# Swapping side chains on a nanobody against a winged helix domain

The binder covers a surface of helices, loops and strands on a winged helix DNA-binding domain-containing protein from Micrococcales. The patch mixes serines and charged side chains with a few hydrophobic ones.

Target sequence: MPPALDPVIHPIQRLRICALLDPVTEEEFAALRDLLETSDSALSKQLSALTEAGYASQRRAARGGRSRVWVQLTPTGRRAFRNHVAALTALASHAGDPD

Starting nanobody: EVQLVESGGGLVQPGGSLRLSCAASGFTFSNNWMSWVRQAPGKGLEWIGRISDEGDTLYNPSLKSLVTISRDNSKNTLYLQMNSLRAEDTATYYCARLSYGLGENEIPSAGDMDYWGQGTTVTVSS

A model of the two together, with the target as the first chain:
């Protein structure tokens, strides 16, 4: 089966989230917010969509009386992101450079 | 450096009204959820309410009719309007920044707040 674009991952902010999470085990919510230059509410909405699809998970961890939220791609989400990237690459190859 | 500075406290008569301000600096205020918390003399922390970066509010049910939280992102300022003040509203009032957004009806705990102001004291007395 050829790779297909994933409509959950394709919106630009969710694509950027997946791209930021793919090379790491996890990242802090606040760091993602700052890297994406977005708000708590906007990031929460995007992560909810990824979580509902089974592509991301979040965990809350407390240390020294301060709580932090950590975000990661699930194994399913990482595979979906990489498949989506393959679909984008295939699409771009047909559009720009015939072999 | 993140800083939160409350102001507007003081002595007020029972039945009176007061608006507290919280000046924020050192971060992009418009991206964060904010909260008000108070502590009466000799008592624990009591959460008053929170406001999202989009302006949506959630209040402590016991205080809901007496308080209004608002924000002015152009001034990096959080507000607490208090009406019909009573002696039991005597407390130190703190503004606090939430580290992340929460669910629509989720009540924050102190651990969800990463920066606190020094507080401003409100005394309700004749």
């Amino acid at each position: 089966m050829p790779p297909a674009l994933d409509p959950v991952i394709h919106p630009i902010q969710r694509l950027r989230i997946c791209a930021l999470l793919d090379p790491v085990t996890e990242e802090e919510f606040a760091a993602l917010r700052d890297l994406l230059e977005t708000s708590d509410s906007a990031l929460s909405k995007q992560l909810s969509a990824l979580t509902e699809a089974g592509y991301a998970s979040q965990r809350r961890a407390a240390r020294g009386g301060r709580s932090r939220v950590w975000v990661q791609l699930t194994p399913t989400g990482r595979r979906a992101f990489r498949n989506h990237v393959a679909a984008l690459t295939a699409l771009a190859s047909h559009a720009g450079d015939p072999d | 450096e993140v800083q939160l500075v409350e102001s507007g406290g003081g002595l007020v008569q029972p039945g009176g009204s007061l608006r507290l301000s919280c000046a924020a600096s050192g971060f992009t205020f418009s991206n964060n959820w904010m909260s008000w918390v108070r502590q009466a003399p000799g008592k624990g922390l009591e959460w008053i309410g929170r406001i999202s970066d989009e302006g949506d509010t959630l209040y402590n049910p016991s205080l809901k009719s007496l308080v209004t939280i608002s924000r002015d992102n152009s001034k990096n300022t959080l507000y607490l309007q208090m009406n019909s003040l009573r002696a039991e509203d005597t407390a130190t009032y703190y503004c606090a920044r939430l580290s992340y957004g929460l669910g629509e009806n989720e009540i924050p705990s102190a651990g969800d707040m990463d920066y606190w102001g020094q507080g401003t004291t409100v005394t309700v007395s004749s």

Nothing here is measured in a lab: every structure and every outcome comes from a computational model. Residues are numbered sequentially along each chain, not by an antibody scheme. All swaps are in the binder, and each mutant is compared with the baseline, the best design so far.

## Tryptophan 33 to glycine, glycine 111 to serine

Binder Trp33 rests against target Asp40 and hydrogen-bonds to Ser41, while Gly111 pairs backbones with target Ser67. What do these swaps do?

Prediction: The mutant comes out behind and is dropped. Ser111 adds a hydrogen bond to target Ser67, but position 33 keeps only its backbone bond to target Asp40. Losing the indole ring probably outweighs the gain.

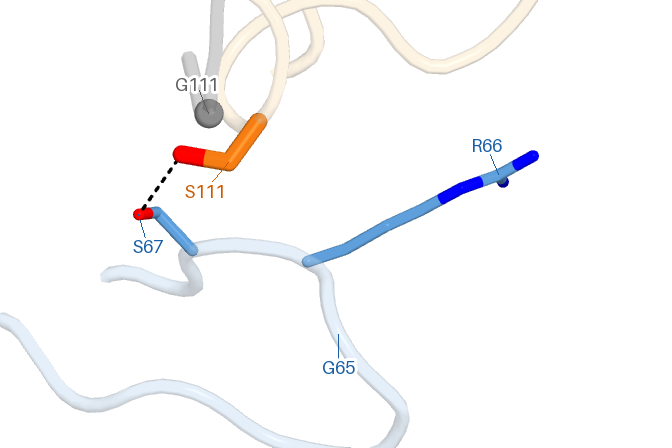
Glycine 111 to serine near target Arg66 and Ser67, with the old residue gray, the new orange and the target blue. Here and below, any dashes link polar atoms that lie close in one sampled model; the text follows the consensus of the predictions, so the two can differ.

## Aspartate 56 to threonine, tyrosine 100 to phenylalanine

Binder Asp56 has no lasting contact, while Tyr100 lies against target Phe29, Ser67, Arg68 and Val69. How does this pair fare?

Prediction: Predicted affinity is about unchanged, and the baseline stays. Phe100 keeps those contacts and adds target Arg60, suggesting that the hydroxyl is dispensable.

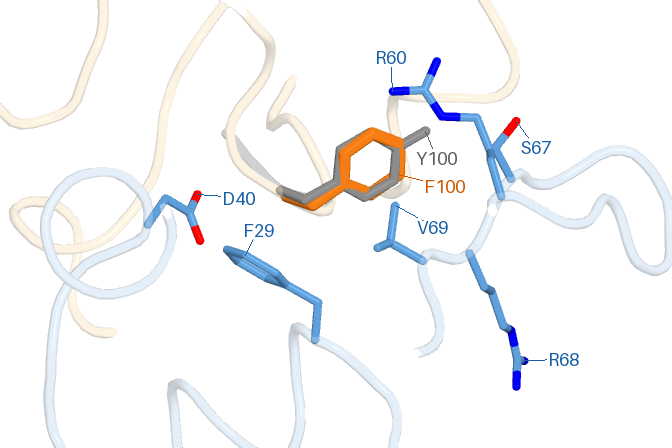
Tyrosine 100 to phenylalanine among target Phe29, Arg60 and Val69.

## Aspartate 53 to glutamate, serine 99 to threonine

In CDR2, Asp53 hydrogen-bonds to target Ser39 and Ser41; in CDR3, the Ser99 backbone bonds to target Arg33. What does one extra carbon apiece do?

Prediction: The mutant is far less likely to bind, by the model, and cannot be placed reliably. Glutamate may overreach the serines, though threonine could share the blame.

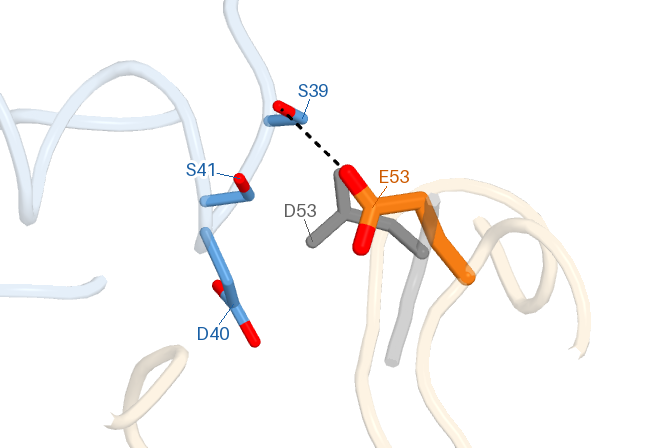
Aspartate 53 to glutamate beside target Ser39, Asp40 and Ser41.

## Asparagine 31 to tyrosine, asparagine 32 to histidine, aspartate 56 to threonine, tyrosine 100 to phenylalanine

In CDR1, Asn31 runs along target Thr38, Ser39 and Asp40, and Asn32 grazes target Arg33 and Asp40. What if both change alongside the earlier swaps at 56 and 100?

Prediction: Predicted affinity increases, and all four swaps enter the baseline. Tyr31 reaches target Glu37, bonding to its backbone, while His32 still makes little contact. Since the other pair was neutral, the gain probably involves position 31, 32 or both.

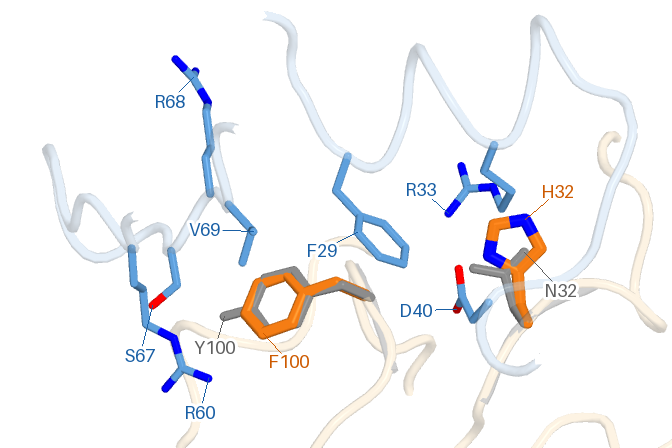
Tyrosine 100 to phenylalanine and asparagine 32 to histidine, with target Phe29, Arg33 and Arg60.

## Glutamate 54 to methionine, methionine 113 to phenylalanine

Binder Glu54 touches target Ser41 and forms a salt bridge with Lys45; binder Met113 has no steady partner. What follows from replacing both?

Prediction: This mutant falls behind. Met54 still touches target Ser41 but has no charge to offer Lys45, a plausible cost, although Phe113 may act indirectly.

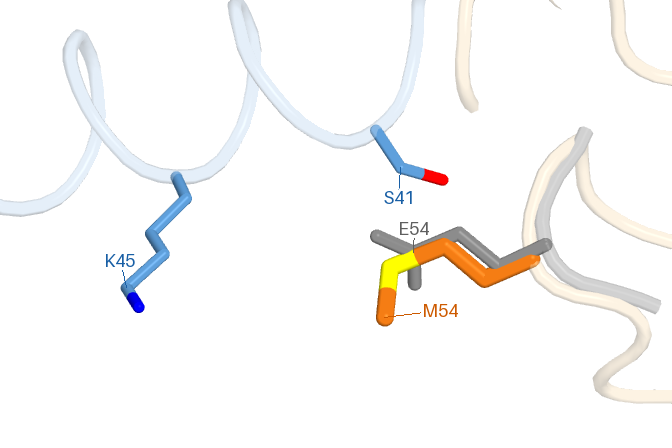
Glutamate 54 to methionine near target Ser41 and Lys45.

## Serine 30 to asparagine, tyrosine 31 to aspartate, aspartate 53 to arginine, glycine 111 to aspartate

Binder Ser30 brushes target Ser39, Tyr31 and Asp53 hold the target stretch from Glu37 to Ser41, and Gly111 bonds to target Ser67. How does the model respond?

Prediction: Predicted affinity decreases sharply, with no trustworthy pose. Arginine may be too long for the serine site, and Asp31 may repel the target's nearby acids.

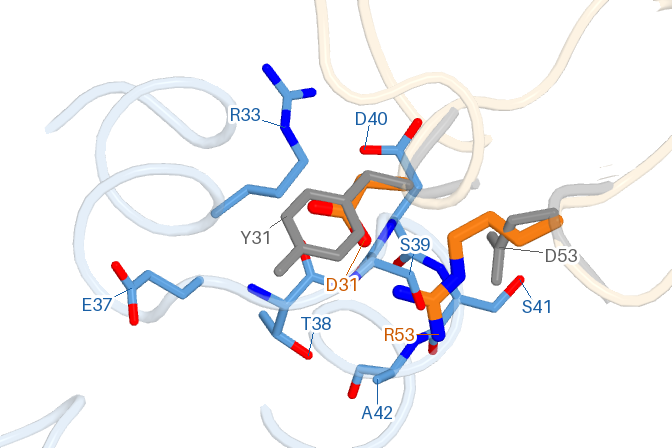
Aspartate 53 to arginine and tyrosine 31 to aspartate, laid onto the earlier pose beside target Glu37 to Ala42.

## Tyrosine 31 to asparagine, leucine 98 to phenylalanine

Binder Tyr31 contacts target Glu37 through Asp40, and Leu98 only skims target Asp40. Where does this mutant land?

Prediction: It comes out ahead and becomes the baseline. Asn31 regains its bond to the backbone of target Thr38, Phe98 stays marginal, and binder Arg97 now sits near the like-charged target Arg33. These contacts do not explain the gain.

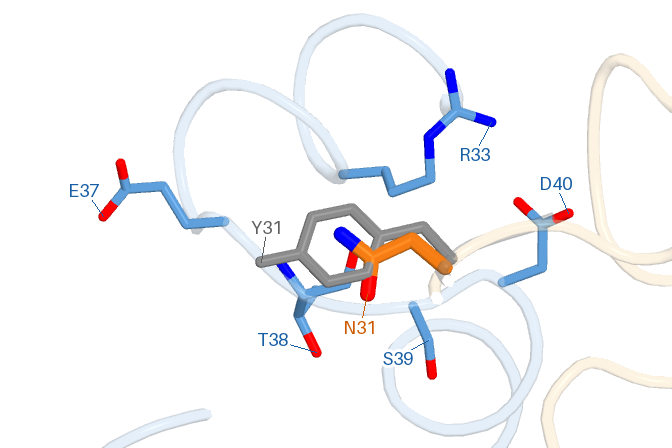
Tyrosine 31 to asparagine along target Glu37, Thr38 and Ser39.

## Phenylalanine 98 to serine, glutamate 106 to aspartate

Binder Phe98 hardly meets target Asp40, whereas Glu106 forms a salt bridge with target Arg60. What happens when both shrink?

Prediction: The result is about level, so neither swap is kept. The shorter Asp106 loses the bridge, which suggests that this charge pair contributes little.

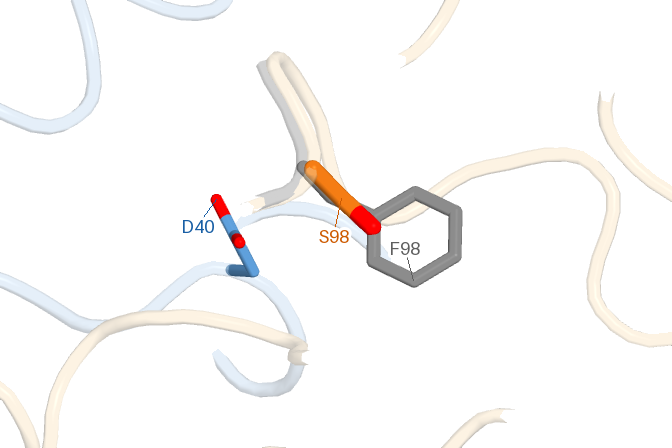
Phenylalanine 98 to serine near target Asp40.

## Tryptophan 33 to tyrosine, serine 52 to threonine, phenylalanine 100 to methionine, leucine 102 to aspartate

Binder Trp33 covers target Asp40, and Phe100 sits among target Phe29, Val69 and their neighbours. Binder Ser52 and Leu102 graze target Ser41 and Arg60, respectively. What is the combined effect?

Prediction: Binding becomes far less likely, by the model, and no dependable pose emerges. Altering both aromatic contacts is a likely cause, but no swap is isolated.

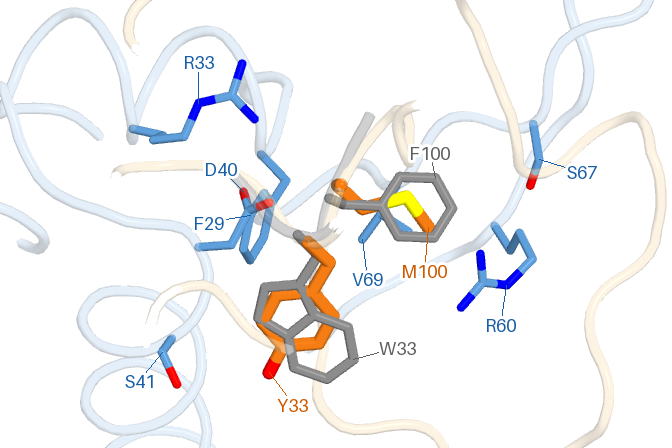
Phenylalanine 100 to methionine and tryptophan 33 to tyrosine, with target Phe29, Asp40 and Val69.

## Aspartate 53 to glutamate, glutamate 54 to leucine

Binder Asp53 bonds to target Ser39 and Ser41, and Glu54 pairs with target Lys45. How do these adjacent swaps fare?

Prediction: The mutant trails far behind, its placement uncertain. A longer acid may misalign the hydrogen bonds, while leucine cannot form a salt bridge.

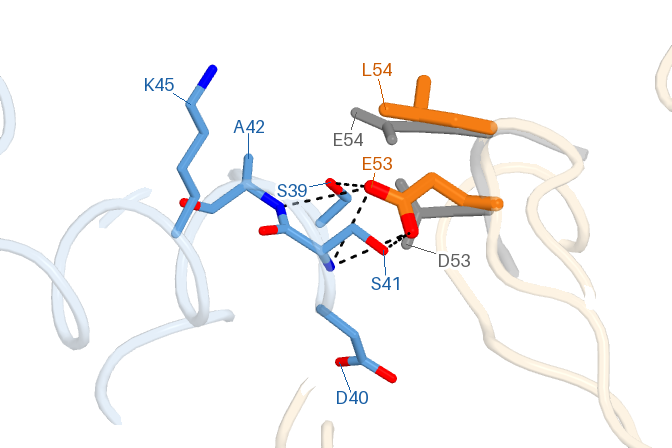
Aspartate 53 to glutamate and glutamate 54 to leucine near target Ser39, Ser41 and Lys45.

## Tryptophan 33 to threonine, serine 52 to isoleucine

Binder Trp33 engages target Asp40 and Ser41, and binder Ser52 just reaches the latter. What do two branched side chains do here?

Prediction: Predicted affinity decreases. Thr33 adds a hydrogen bond to target Asp40 but loses the packing there and the bond to Ser41. A small polar group seems a poor substitute for the broad ring.

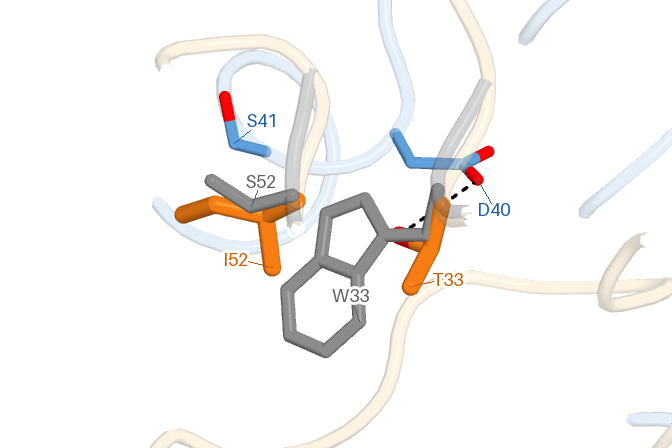
Tryptophan 33 to threonine and serine 52 to isoleucine beside target Asp40 and Ser41.

## Asparagine 31 to glutamine, aspartate 53 to leucine

Binder Asn31 bonds to the backbone of target Thr38, and Asp53 to target Ser39 and Ser41. What does the model make of these swaps?

Prediction: It puts the mutant far behind, without a reliable pose. Leucine's side chain cannot accept hydrogen bonds, which probably matters, and the longer glutamine may also fit poorly.

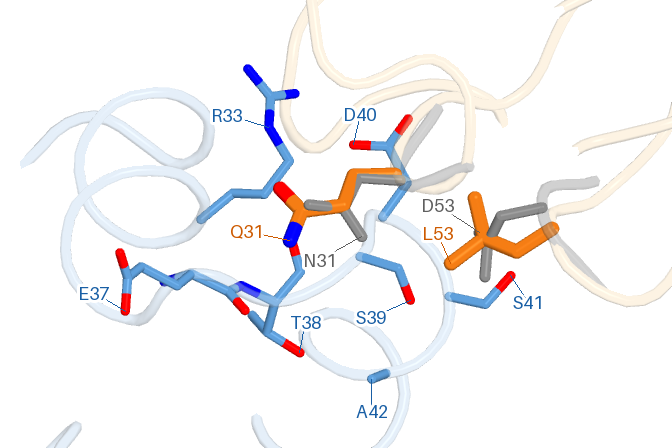
Asparagine 31 to glutamine and aspartate 53 to leucine, laid onto the earlier pose near target Thr38 to Ser41.

## Phenylalanine 100 to leucine, leucine 102 to histidine

Binder Phe100 touches target Phe29, Arg60 and Ser67 through Val69, while Leu102 skims target Arg60. How does predicted affinity respond?

Prediction: It decreases steeply, and the model cannot place the binder with confidence. With tyrosine and phenylalanine both tolerated at 100, that site may need a flat ring, though His102 could contribute.

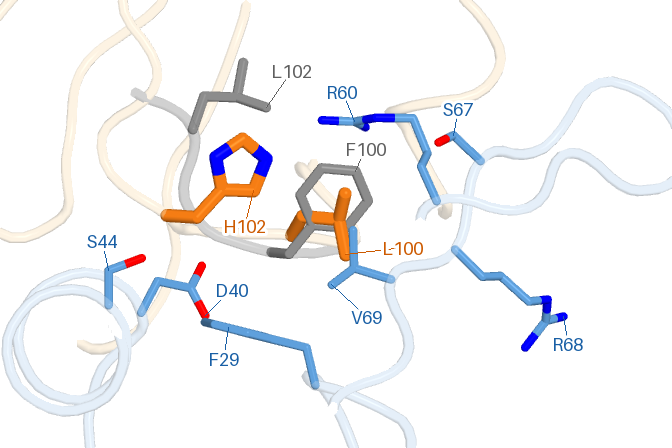
Phenylalanine 100 to leucine and leucine 102 to histidine among target Phe29, Arg60 and Val69.

## Glycine 101 to proline, glycine 111 to serine

Binder Gly101 lightly touches target Phe29, Asp40 and Ser44, and Gly111 pairs backbones with target Ser67. What comes of replacing both CDR3 glycines?

Prediction: The mutant is more likely to bind, by the model, and both swaps are kept. Pro101 presses against target Phe29 and Asp40; Ser111 touches target Arg66 and adds a bond to Ser67. Extra contact and a stiffer loop may both help.

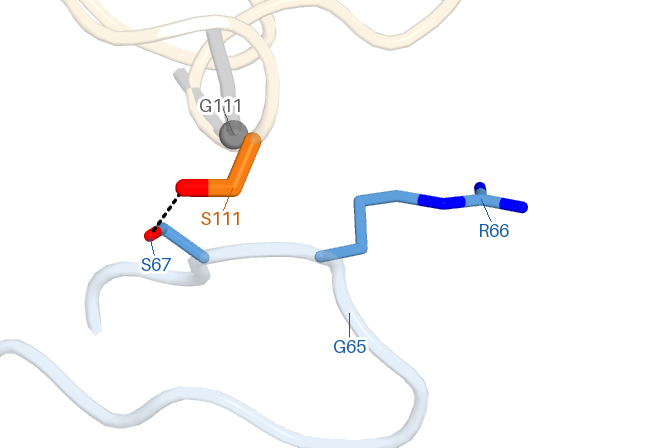
Glycine 111 to serine beside target Gly65, Arg66 and Ser67.

## Histidine 32 to aspartate, aspartate 53 to histidine, phenylalanine 100 to methionine, proline 101 to asparagine

Binder His32 now leans on target Arg33, Asp53 holds target Ser39 and Ser41, and Phe100 and Pro101 share target Phe29. What if all four change?

Prediction: The mutant comes out far behind, with no credible pose. Several contacts are probably disturbed together, so the loss cannot be apportioned.

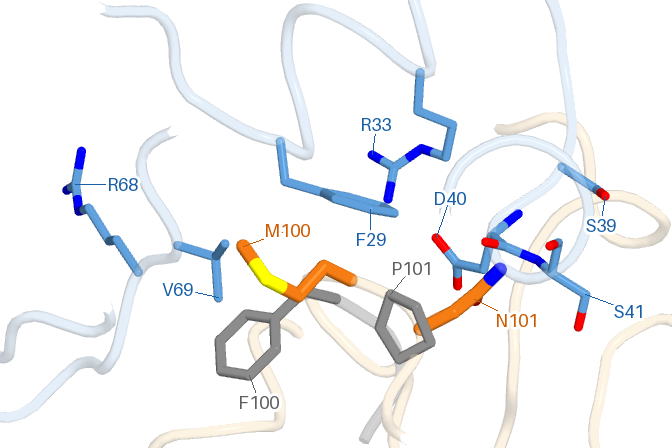
Phenylalanine 100 to methionine and proline 101 to asparagine, laid onto the earlier pose near target Phe29 and Asp40.

## Histidine 32 to serine, tryptophan 33 to phenylalanine

Binder His32 meets target Arg33, and binder Trp33 meets target Asp40 and Ser41. How do smaller side chains compare?

Prediction: There is a large decrease in predicted affinity. Phe33 still covers target Asp40 but lacks the indole NH to bond with Ser41. Ser32 scarcely reaches target Arg33, and Ser111 loses target Arg66. Any of these losses may contribute.

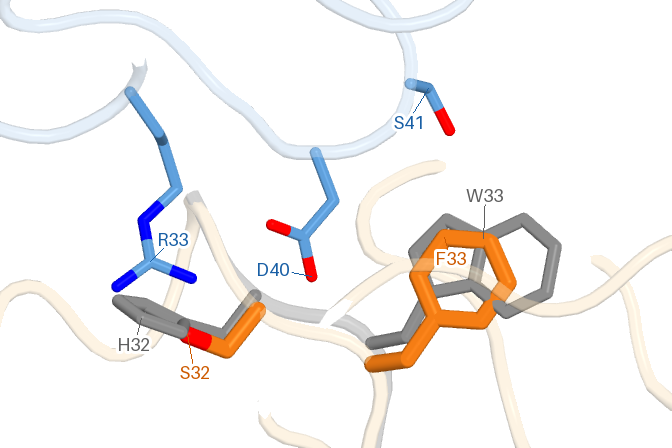
Tryptophan 33 to phenylalanine and histidine 32 to serine, with target Arg33, Asp40 and Ser41.

## Aspartate 53 to glutamine, serine 111 to threonine

Binder Asp53 bonds to target Ser39 and Ser41, and Ser111 contacts target Arg66 and Ser67. What do these polar replacements do?

Prediction: They leave the mutant far less likely to bind, by the model, and its pose unresolved. Glutamine's extra length and missing charge may be responsible, or threonine's methyl may crowd the target strand.

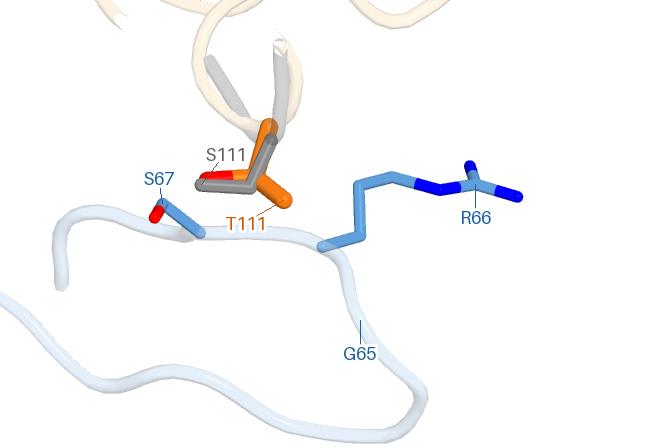
Serine 111 to threonine, laid onto the earlier pose beside target Arg66 and Ser67.

## Serine 30 to asparagine, histidine 32 to alanine

Binder Ser30 grazes target Ser39, and His32 rests on target Arg33. Where does this pair finish?

Prediction: It finishes far behind. Asn30 has no stable contact, and Ala32 no longer reaches target Arg33. Together with the Ser32 mutant, this suggests that the histidine ring matters.

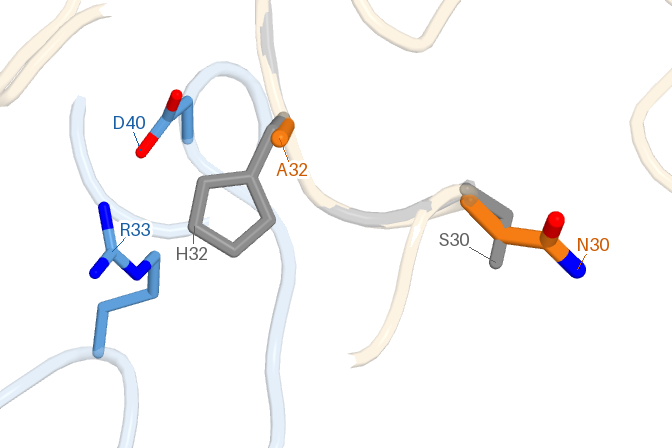
Histidine 32 to alanine and serine 30 to asparagine, with target Arg33 and Asp40.

## Asparagine 31 to aspartate, tryptophan 33 to tyrosine, aspartate 53 to glutamate, serine 99 to glutamine

Binder Asn31, Trp33 and Asp53 hydrogen-bond along target Thr38 to Ser41, and the Ser99 backbone bonds to target Arg33. How do related side chains fare?

Prediction: Predicted affinity decreases greatly, and no pose is convincing. These hydrogen bonds probably depend on exact geometry, which chemical resemblance does not preserve.

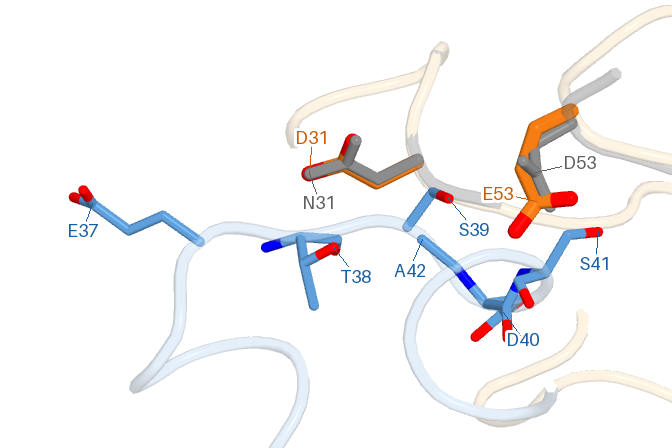
Asparagine 31 to aspartate and aspartate 53 to glutamate, laid onto the earlier pose along target Glu37 to Ala42.

## What this target wants from a binder

The best design is the baseline that gained Pro101 and Ser111, and it also carries His32, Thr56, Phe98 and Phe100. It comes out far ahead of the start in the prediction, with a confidently modelled interface.

Final sequence: EVQLVESGGGLVQPGGSLRLSCAASGFTFSNHWMSWVRQAPGKGLEWIGRISDEGTTLYNPSLKSLVTISRDNSKNTLYLQMNSLRAEDTATYYCARFSFPLGENEIPSASDMDYWGQGTTVTVSS

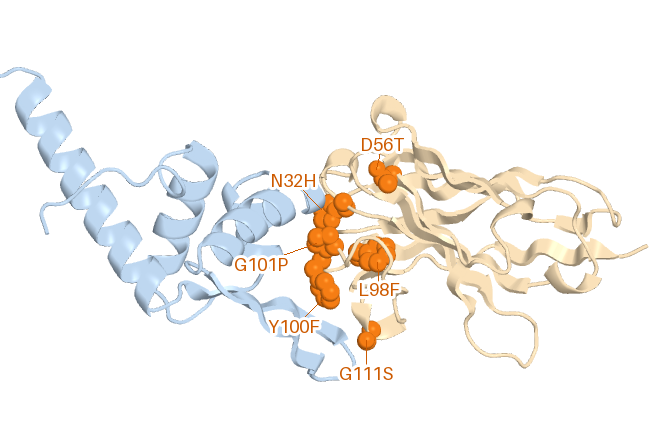
The final complex, with the target pale blue, the binder pale orange and side chains that differ from the start as orange spheres.

The predictions favor precise hydrogen bonding to target Thr38 through Ser41, supplied by a short amide at binder position 31, tryptophan at 33 and aspartate at 53. Every mutant that replaces Asp53 falls far behind, although none changes it alone.

They also favor histidine at 32 against target Arg33, an aromatic ring at 100 against target Phe29 and Val69, and the combination of proline at 101 with serine at 111, which adds packing and a bond to target Ser67.

Salt bridges seem less decisive: the one from binder Glu106 is lost without evident cost, and Glu54, though apparently worth keeping, only touches target Ser41 in the final model. The swaps to avoid, by these predictions, are those that lengthen or neutralize Asp53, shrink His32 or Trp33, or remove the ring at 100.